Biochemist: An arginine stands out on one strand of the site, among hydrophobic and polar neighbours. The target is a bacterial AMMECR1 domain-containing protein: MRLEIHLSILSAAEPMSFYSEEDLVRQLRPGVDGLIMQEGGHRGTFLPSVWESLAEPGDFLLHLKQKSGLASDYWSDSLKVSRYECEYISET

The starting nanobody, numbered sequentially rather than by an antibody scheme, is: QVQLQESGGGLVQAGGSLRLSCAASGQTSDIALMGWFRQAPGKEREFVALITDFGGRTYYADSVQGRFTISRDNAETTVYLQMNSLKPEDTAVYYCAAHTIRVPGGLHPYLYWGQGTQVTVSS

Here is the predicted structure of the unmutated complex.
């Protein structure tokens, strides 16, 4: 019997281009996007399943900042955000 | 790097309960999900329970469904396994696991393991 649980990455992470925080928020796809955020040494990631708990894009981004060790209202032109998709696979 | 430390294992009589804890440290913001696996003597390591990040979904092996509950503290990267109605067949070393996602050029999932905590259920 083999039981393994692992993530299956559906796409390579793609850097997002945005002109402002409002622009970034408009580009997010609830239920679809996994996000990776980075600002210097601060880094964090959310799986797409987090949308089930944080359905609003603004809330999603706010909590990702907190997970990354940034203030909830943090914004900088140097902030990097990438998106990816994945599915969860369990083995039998 | 992520380090995982389990605690809460021990000896308990059948029908009893135990609560395991797993505290993560290091680059915990990279952790996407955490879970528990177990390995009984002479058997392969098997899945027990899994919880996704941030109040997310839980998954259980059929053998523990309804008896075990996985939970997490959102404020700290600590995961708990509440084990009720324990049976002798639950005797095993229980391992905490964390799946991370890292990107400087691509996604690189990695699986970290704790050192394990012994759970012994006597009849």
């Amino acid at each position: 019997m083999r039981l393994e649980i692992h993530l299956s990455i559906l796409s390579a992470a793609e850097p997002m281009s945005f002109y402002s925080e409002e622009d970034l928020v408009r580009q997010l796809r609830p239920g679809v996007d996994g996000l990776i955020m980075q600002e210097g040494g601060h880094r964090g990631t959310f799986l797409p399943s987090v949308w089930e708990s944080l359905a609003e894009p603004g809330d999603f981004l706010l909590h990702l900042k907190q997970k990354s060790g940034l203030a909830s209202d943090y914004w900088s032109d140097s902030l990097k955000v990438s998106r990816y998709e994945c599915e969860y696979i369990s083995e039998t | 790097q992520v380090q995982l430390q389990e605690s809460g294992g021990g000896l308990v009589q059948a029908g009893g309960s135990l609560r395991l804890s797993c505290a993560a440290s290091g680059q915990t913001s990279d952790i996407a999900l955490m879970g528990w696996f177990r390995q009984a003597p002479g058997k392969e390591r098997e899945f027990v329970a899994l919880i996704t990040d941030f109040g997310g979904r839980t998954y259980y092996a059929d053998s523990v469904q309804g008896r075990f509950t996985i939970s997490r503290d959102n404020a700290e990267t600590t995961v708990y396994l509440q084990m009720n109605s324990l049976k002798p067949e639950d005797t095993a070393v229980y391992y905490c696991a964390a799946h991370t996602i890292r990107v400087p050029g691509g996604l690189h999932p990695y699986l970290y393991w704790g050192q394990g905590t012994q759970v012994t259920v006597s009849s």

Structural biologist: Every structure and binding effect here is computed, not measured. Each variant is built on the best design so far, the incumbent, and compared with it.

Biochemist: The starting nanobody has no reliable pose, so no contacts can be assigned. Would you keep S29T in CDR1 with G56L in CDR2?

Structural biologist: Drop them; predicted binding suffers. There is still no dependable pose to explain why.

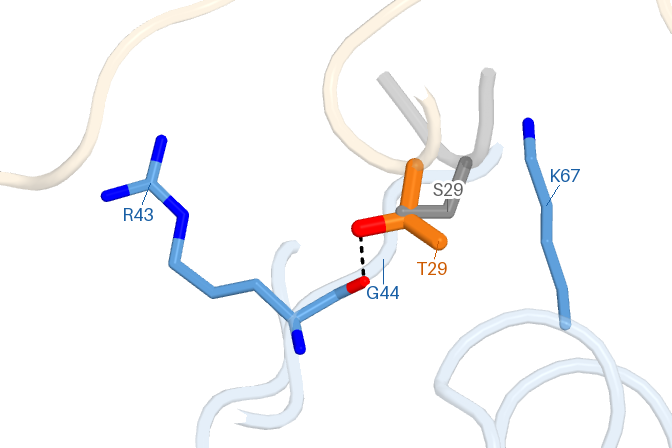
S29T near target R43, G44 and K67, with the old side chain gray, the new one orange and target residues blue. Each close-up shows one of several predicted models, with close polar atoms joined by dashes; the discussion ignores those that don't recur across predictions.

Biochemist: Do V103L and P109E, both in CDR3 and likewise without known contacts, favour binding?

Structural biologist: They do in the model, and this becomes the incumbent. A pose emerges, with L103 against target A13 and I36, and E109 against target I9. Leucine's longer reach may suit that hydrophobic patch, but the two effects can't be separated.

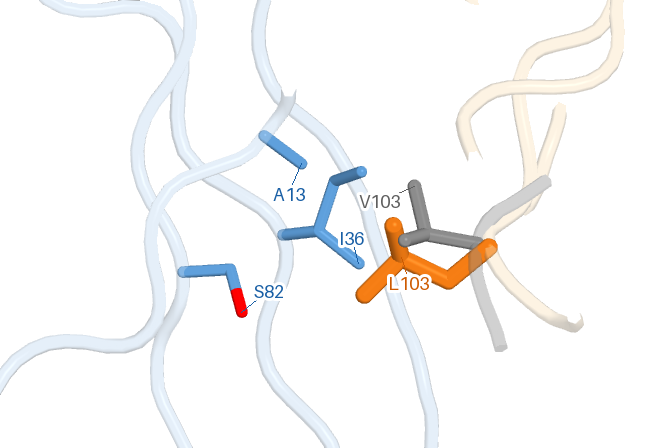
V103L with target A13, I36 and S82.

Biochemist: Binder F54, in CDR2, rests on target F46, V50, S53, L54 and H63, while L111 in CDR3 makes no stable contact. Is F54L with L111G tolerated?

Structural biologist: No, predicted affinity is lost, and the pose becomes uncertain. A smaller side chain at 54 or a floppier CDR3 could be responsible.

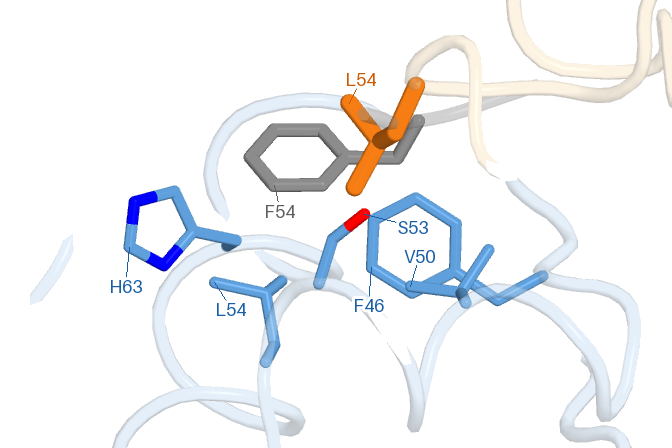
F54L with target F46, V50, S53, L54 and H63.

Biochemist: A32 in CDR1 touches target L47. What does A32E do?

Structural biologist: It weakens predicted binding, leaving no convincing pose. A carboxylate is probably costly to bury beside leucine.

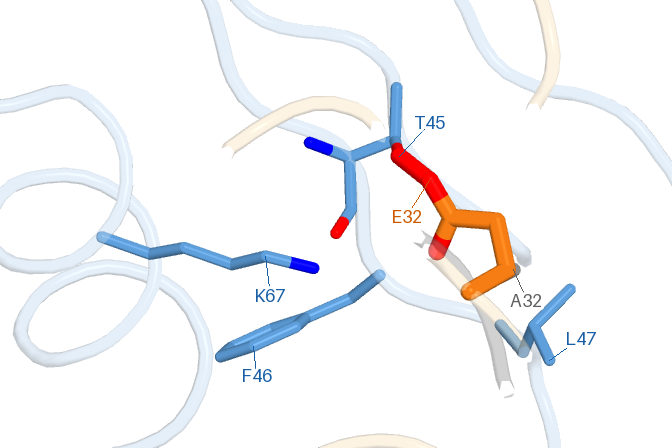
A32E with target T45, F46, L47 and K67.

Biochemist: Does A32V, at that same contact with target L47, reduce binding?

Structural biologist: No, it increases predicted binding and joins the incumbent. V32 covers target T45 as well as L47, and the binder's framework F47 picks up target L3. The spot seems to suit a little more nonpolar bulk.

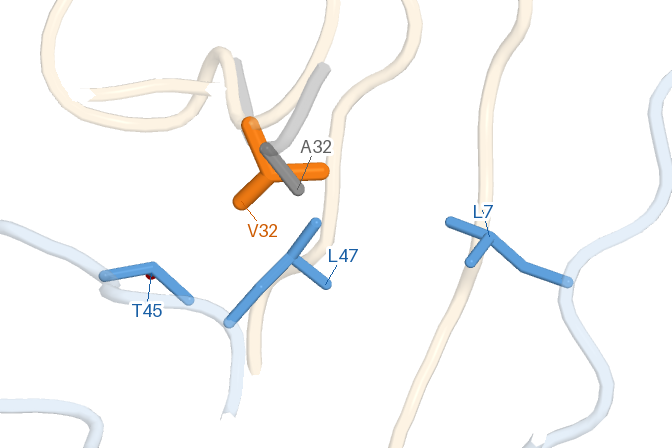
A32V with target L7, T45 and L47.

Biochemist: Binder F54 still lies against target F46, V50, S53, L54 and H63. Would you keep F54T?

Structural biologist: Drop it; predicted binding suffers badly. Threonine retains only target F46 and V50, and binder D30 stops packing against target R43. It is probably too short and polar for this largely hydrophobic patch.

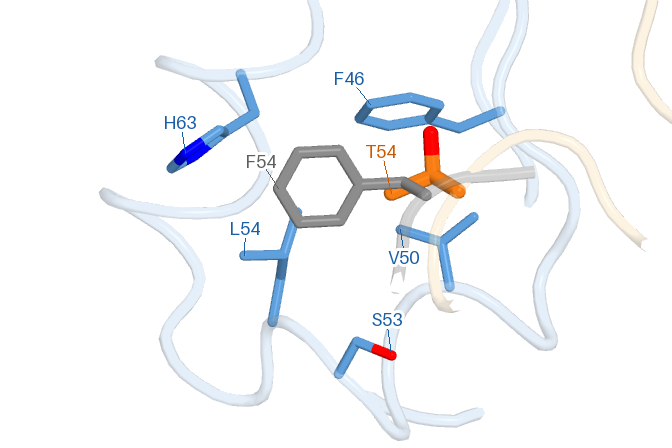
F54T with target F46, V50, S53, L54 and H63.

Biochemist: L33 in CDR1 leans on target L7. Does L33Q favour binding or disfavour it?

Structural biologist: The prediction favours it, so it stays. Q33 hydrogen-bonds to the backbone of target I5, which leucine's side chain cannot do, and this may anchor that loop. Binder Q27, L50 and H99 also gain contacts with target R43, H6 and I5 respectively, though binder F47 lets go of target L3.

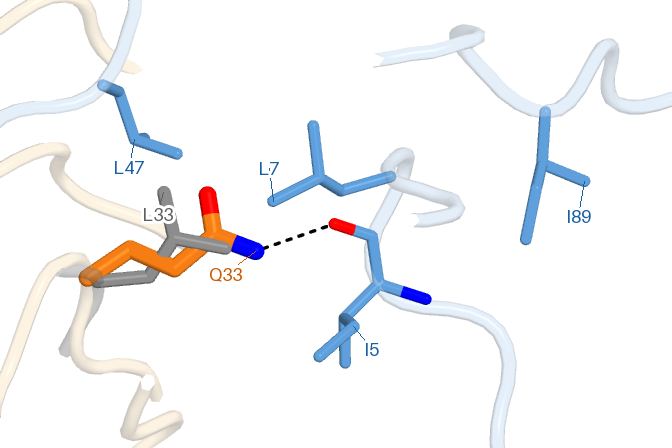
L33Q with target I5, L7, L47 and I89.

Biochemist: Y110 in CDR3 has no lasting contact with the target. Is Y110E tolerated?

Structural biologist: Yes, predicted affinity even improves, and it is carried forward. E110 has no lasting contact either, but binder G106 gains a backbone-to-backbone hydrogen bond with target A13. The effect may be indirect, through the shape of CDR3.

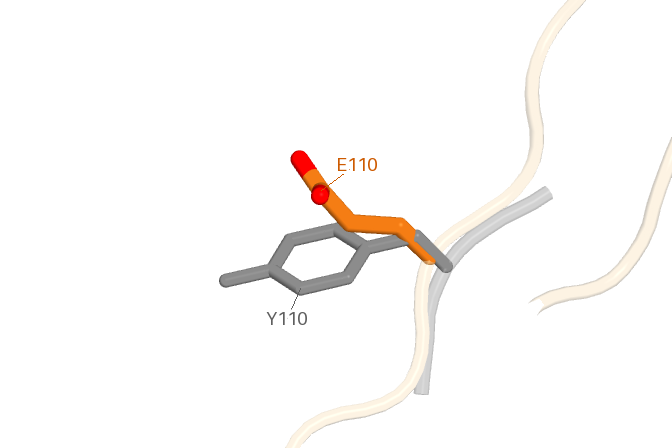
Y110E, with no target residue close enough to draw.

Biochemist: L107 in CDR3 nestles against target I9, A13 and Y84. What does L107G do?

Structural biologist: It weakens modelled binding. Glycine merely grazes target A13, so the likely cost is lost hydrophobic packing, perhaps with a looser loop.

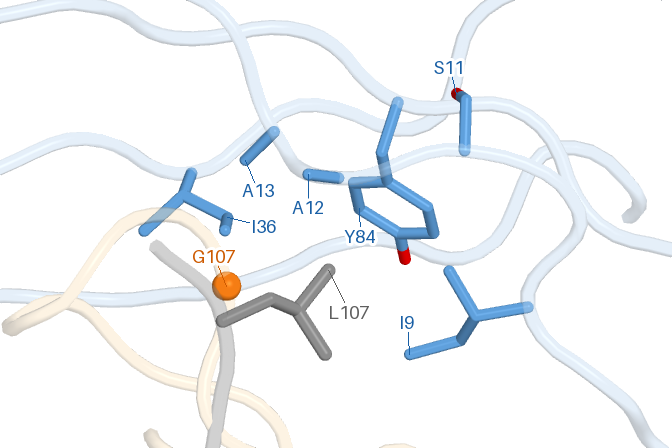
L107G with target I9, S11, A12, A13, I36 and Y84.

Biochemist: Binder F54 now contacts target F46, V50, L54 and H63, and P104 in CDR3 touches nothing consistently. Does F54L with P104T reduce binding?

Structural biologist: No, predicted binding increases, and both enter the incumbent. The new leucine sits on target V50, S53 and L54, T104 makes no regular contact, and binder G106 loses its bond to target A13. Neither substitution can be credited alone, but leucine is evidently workable at 54 here. Its earlier setback may reflect L111G or the different background.

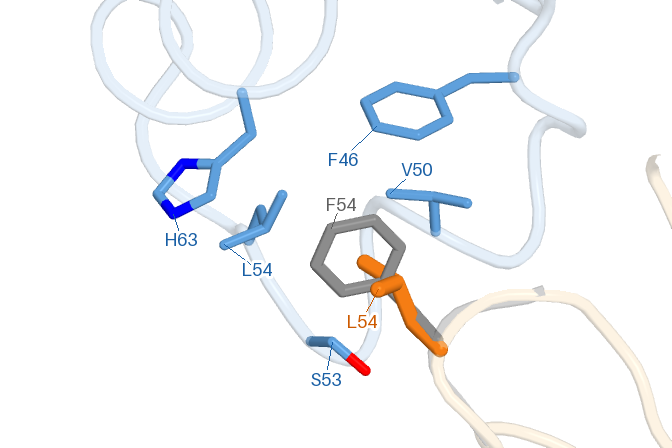
F54L with target F46, V50, S53, L54 and H63.

Biochemist: Binder Q33 bonds to target I5 and touches L7, while binder L103 meets target I36. Would you keep Q33L with L103W?

Structural biologist: Drop them; computed binding suffers. Tryptophan spreads over target A13, P15, I36 and S82, but L33 keeps only target L7, and binder F47, L50 and Y59 all leave target H6. Losing the glutamine's hydrogen bond would fit the earlier result at 33, although the tryptophan may contribute.

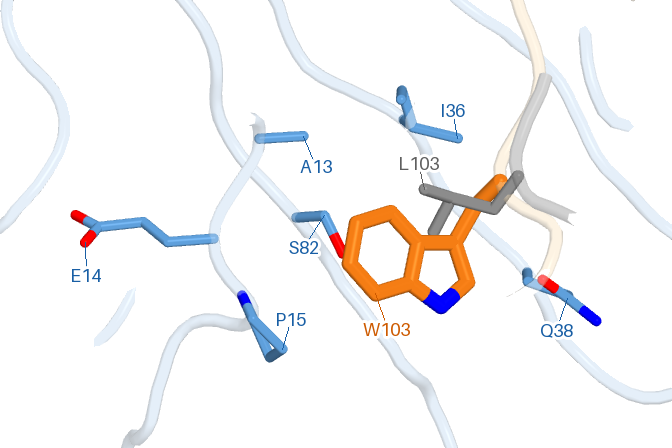
L103W with target A13, E14, P15, I36, Q38 and S82.

Biochemist: D30 in CDR1 packs against target R43 and forms a salt bridge with it, and binder L103 touches target I36. Do D30K and L103Y favour binding?

Structural biologist: The model strongly disfavours them, and no credible pose remains. Lysine would replace attraction to that arginine with repulsion, a plausible cause, but tyrosine's bulk could also matter.

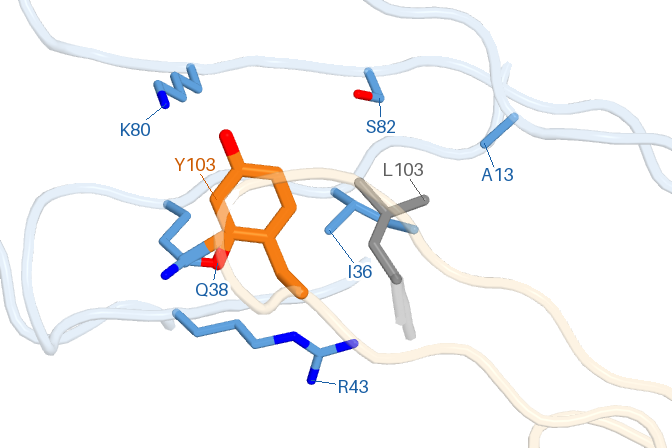
L103Y with target A13, I36, Q38, R43, K80 and S82.

Biochemist: L50 in CDR2 lies on target I5 and H6. Is L50S tolerated?

Structural biologist: Yes, with predicted affinity about unchanged, so the incumbent stands. Serine only brushes target H6, while binder Q33 shifts its packing from target L7 to I5. Perhaps that compensates, or the leucine contributes little.

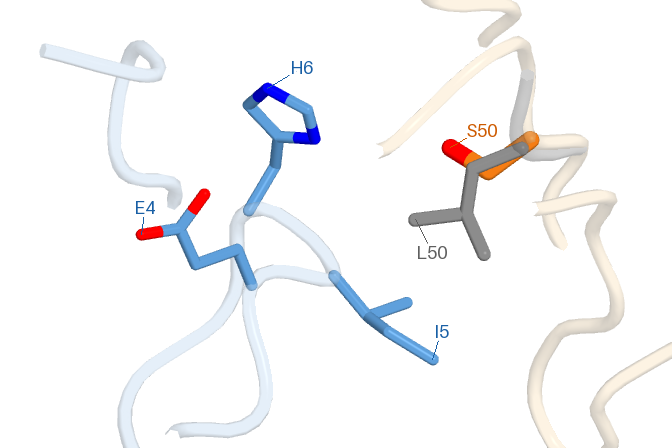
L50S with target E4, I5 and H6.

Biochemist: I101 in CDR3 makes a backbone hydrogen bond to target T45 and packs against T45 and Y84. What does I101V do?

Structural biologist: It weakens predicted binding. Valine keeps both interactions with target T45 but trades Y84 for L10. Binder Q33 also loses target I5 and L7, and binder F47 loses target H6. One missing carbon may be enough to shift how the nanobody sits.

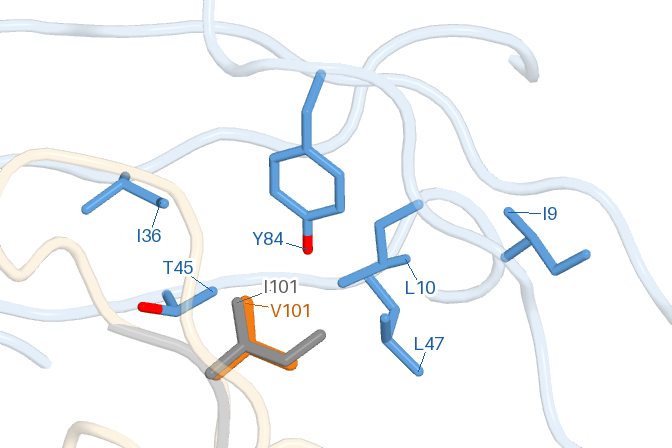
I101V with target I9, L10, I36, T45, L47 and Y84.

Biochemist: R57 in CDR2 forms a salt bridge with target E52 and rests against Y88. Does R57M reduce binding?

Structural biologist: Yes, in the prediction it does. Methionine touches target S49 instead, and binder Q33 slips off target L7. The missing charge partner for target E52 is the likely cost.

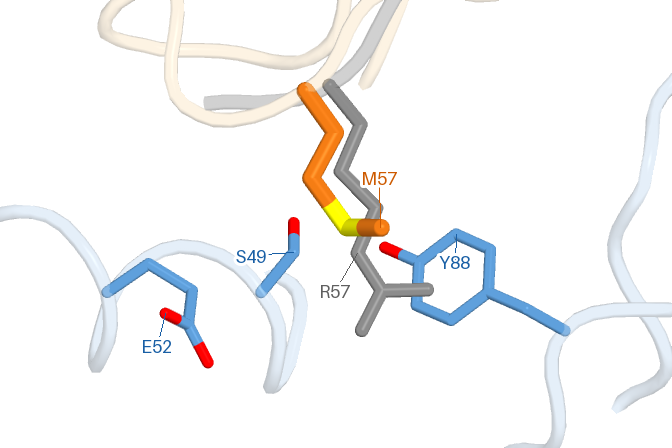
R57M with target S49, E52 and Y88.

Biochemist: T52 in CDR2 just skims target L47 and S49, and binder R57 still engages target E52 and Y88. Would you keep T52V with R57T?

Structural biologist: Drop them; predicted binding suffers. V52 settles onto target L47 and S49, and T57 hydrogen-bonds to target E52. But the salt bridge is gone, binder Q33 loses target I5 and L7, and binder L54 leaves target V50. As with methionine, losing the arginine may matter, though valine's effect isn't isolated.

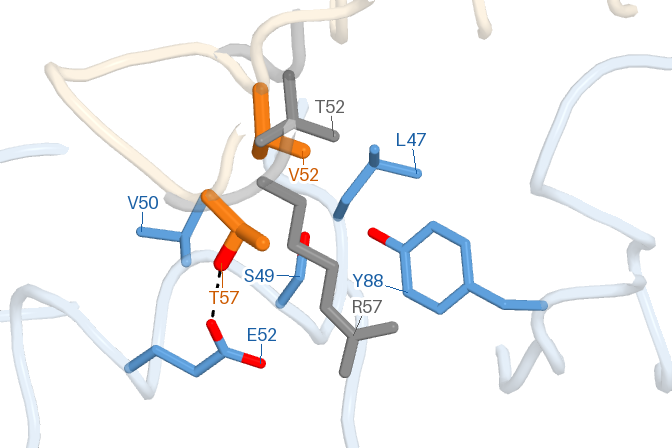
R57T and T52V with target L47, S49, V50, E52 and Y88.

Biochemist: Which design comes out best overall?

Structural biologist: The one carrying A32V, L33Q, F54L, V103L, P104T, P109E and Y110E. It has a confidently modelled interface and far better predicted binding than the start: QVQLQESGGGLVQAGGSLRLSCAASGQTSDIVQMGWFRQAPGKEREFVALITDLGGRTYYADSVQGRFTISRDNAETTVYLQMNSLKPEDTAVYYCAAHTIRLTGGLHEELYWGQGTQVTVSS

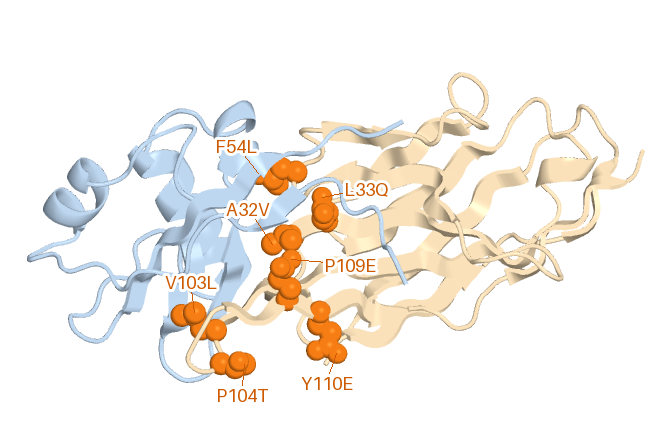
The final complex, with the target pale blue, the binder pale orange and side chains that differ from the start as orange spheres.

Biochemist: So what does this target want from a binder?

Structural biologist: The predictions favour hydrophobic packing held in register by polar contacts. On the binder, that means valine at 32 against target T45 and L47, a sizeable nonpolar side chain at 54 near target V50, isoleucine at 101 and leucine at 107 against target Y84, and leucine at 103 on target I36.

They also favour glutamine at 33 for the backbone of target I5, and arginine at 57 for target E52. Binder D30 and D53 pair with target R43 and K67, though neither is tested alone. Binder position 50 seems forgiving, and glutamate is preferred to tyrosine at 110 despite making no steady contact.

The predictions argue against an acid at 32, a small polar residue at 54, trimming 101 or 107, and removing the charge at 57. Lysine at 30 and large aromatics at 103 are also suspect, although they appear only alongside other substitutions.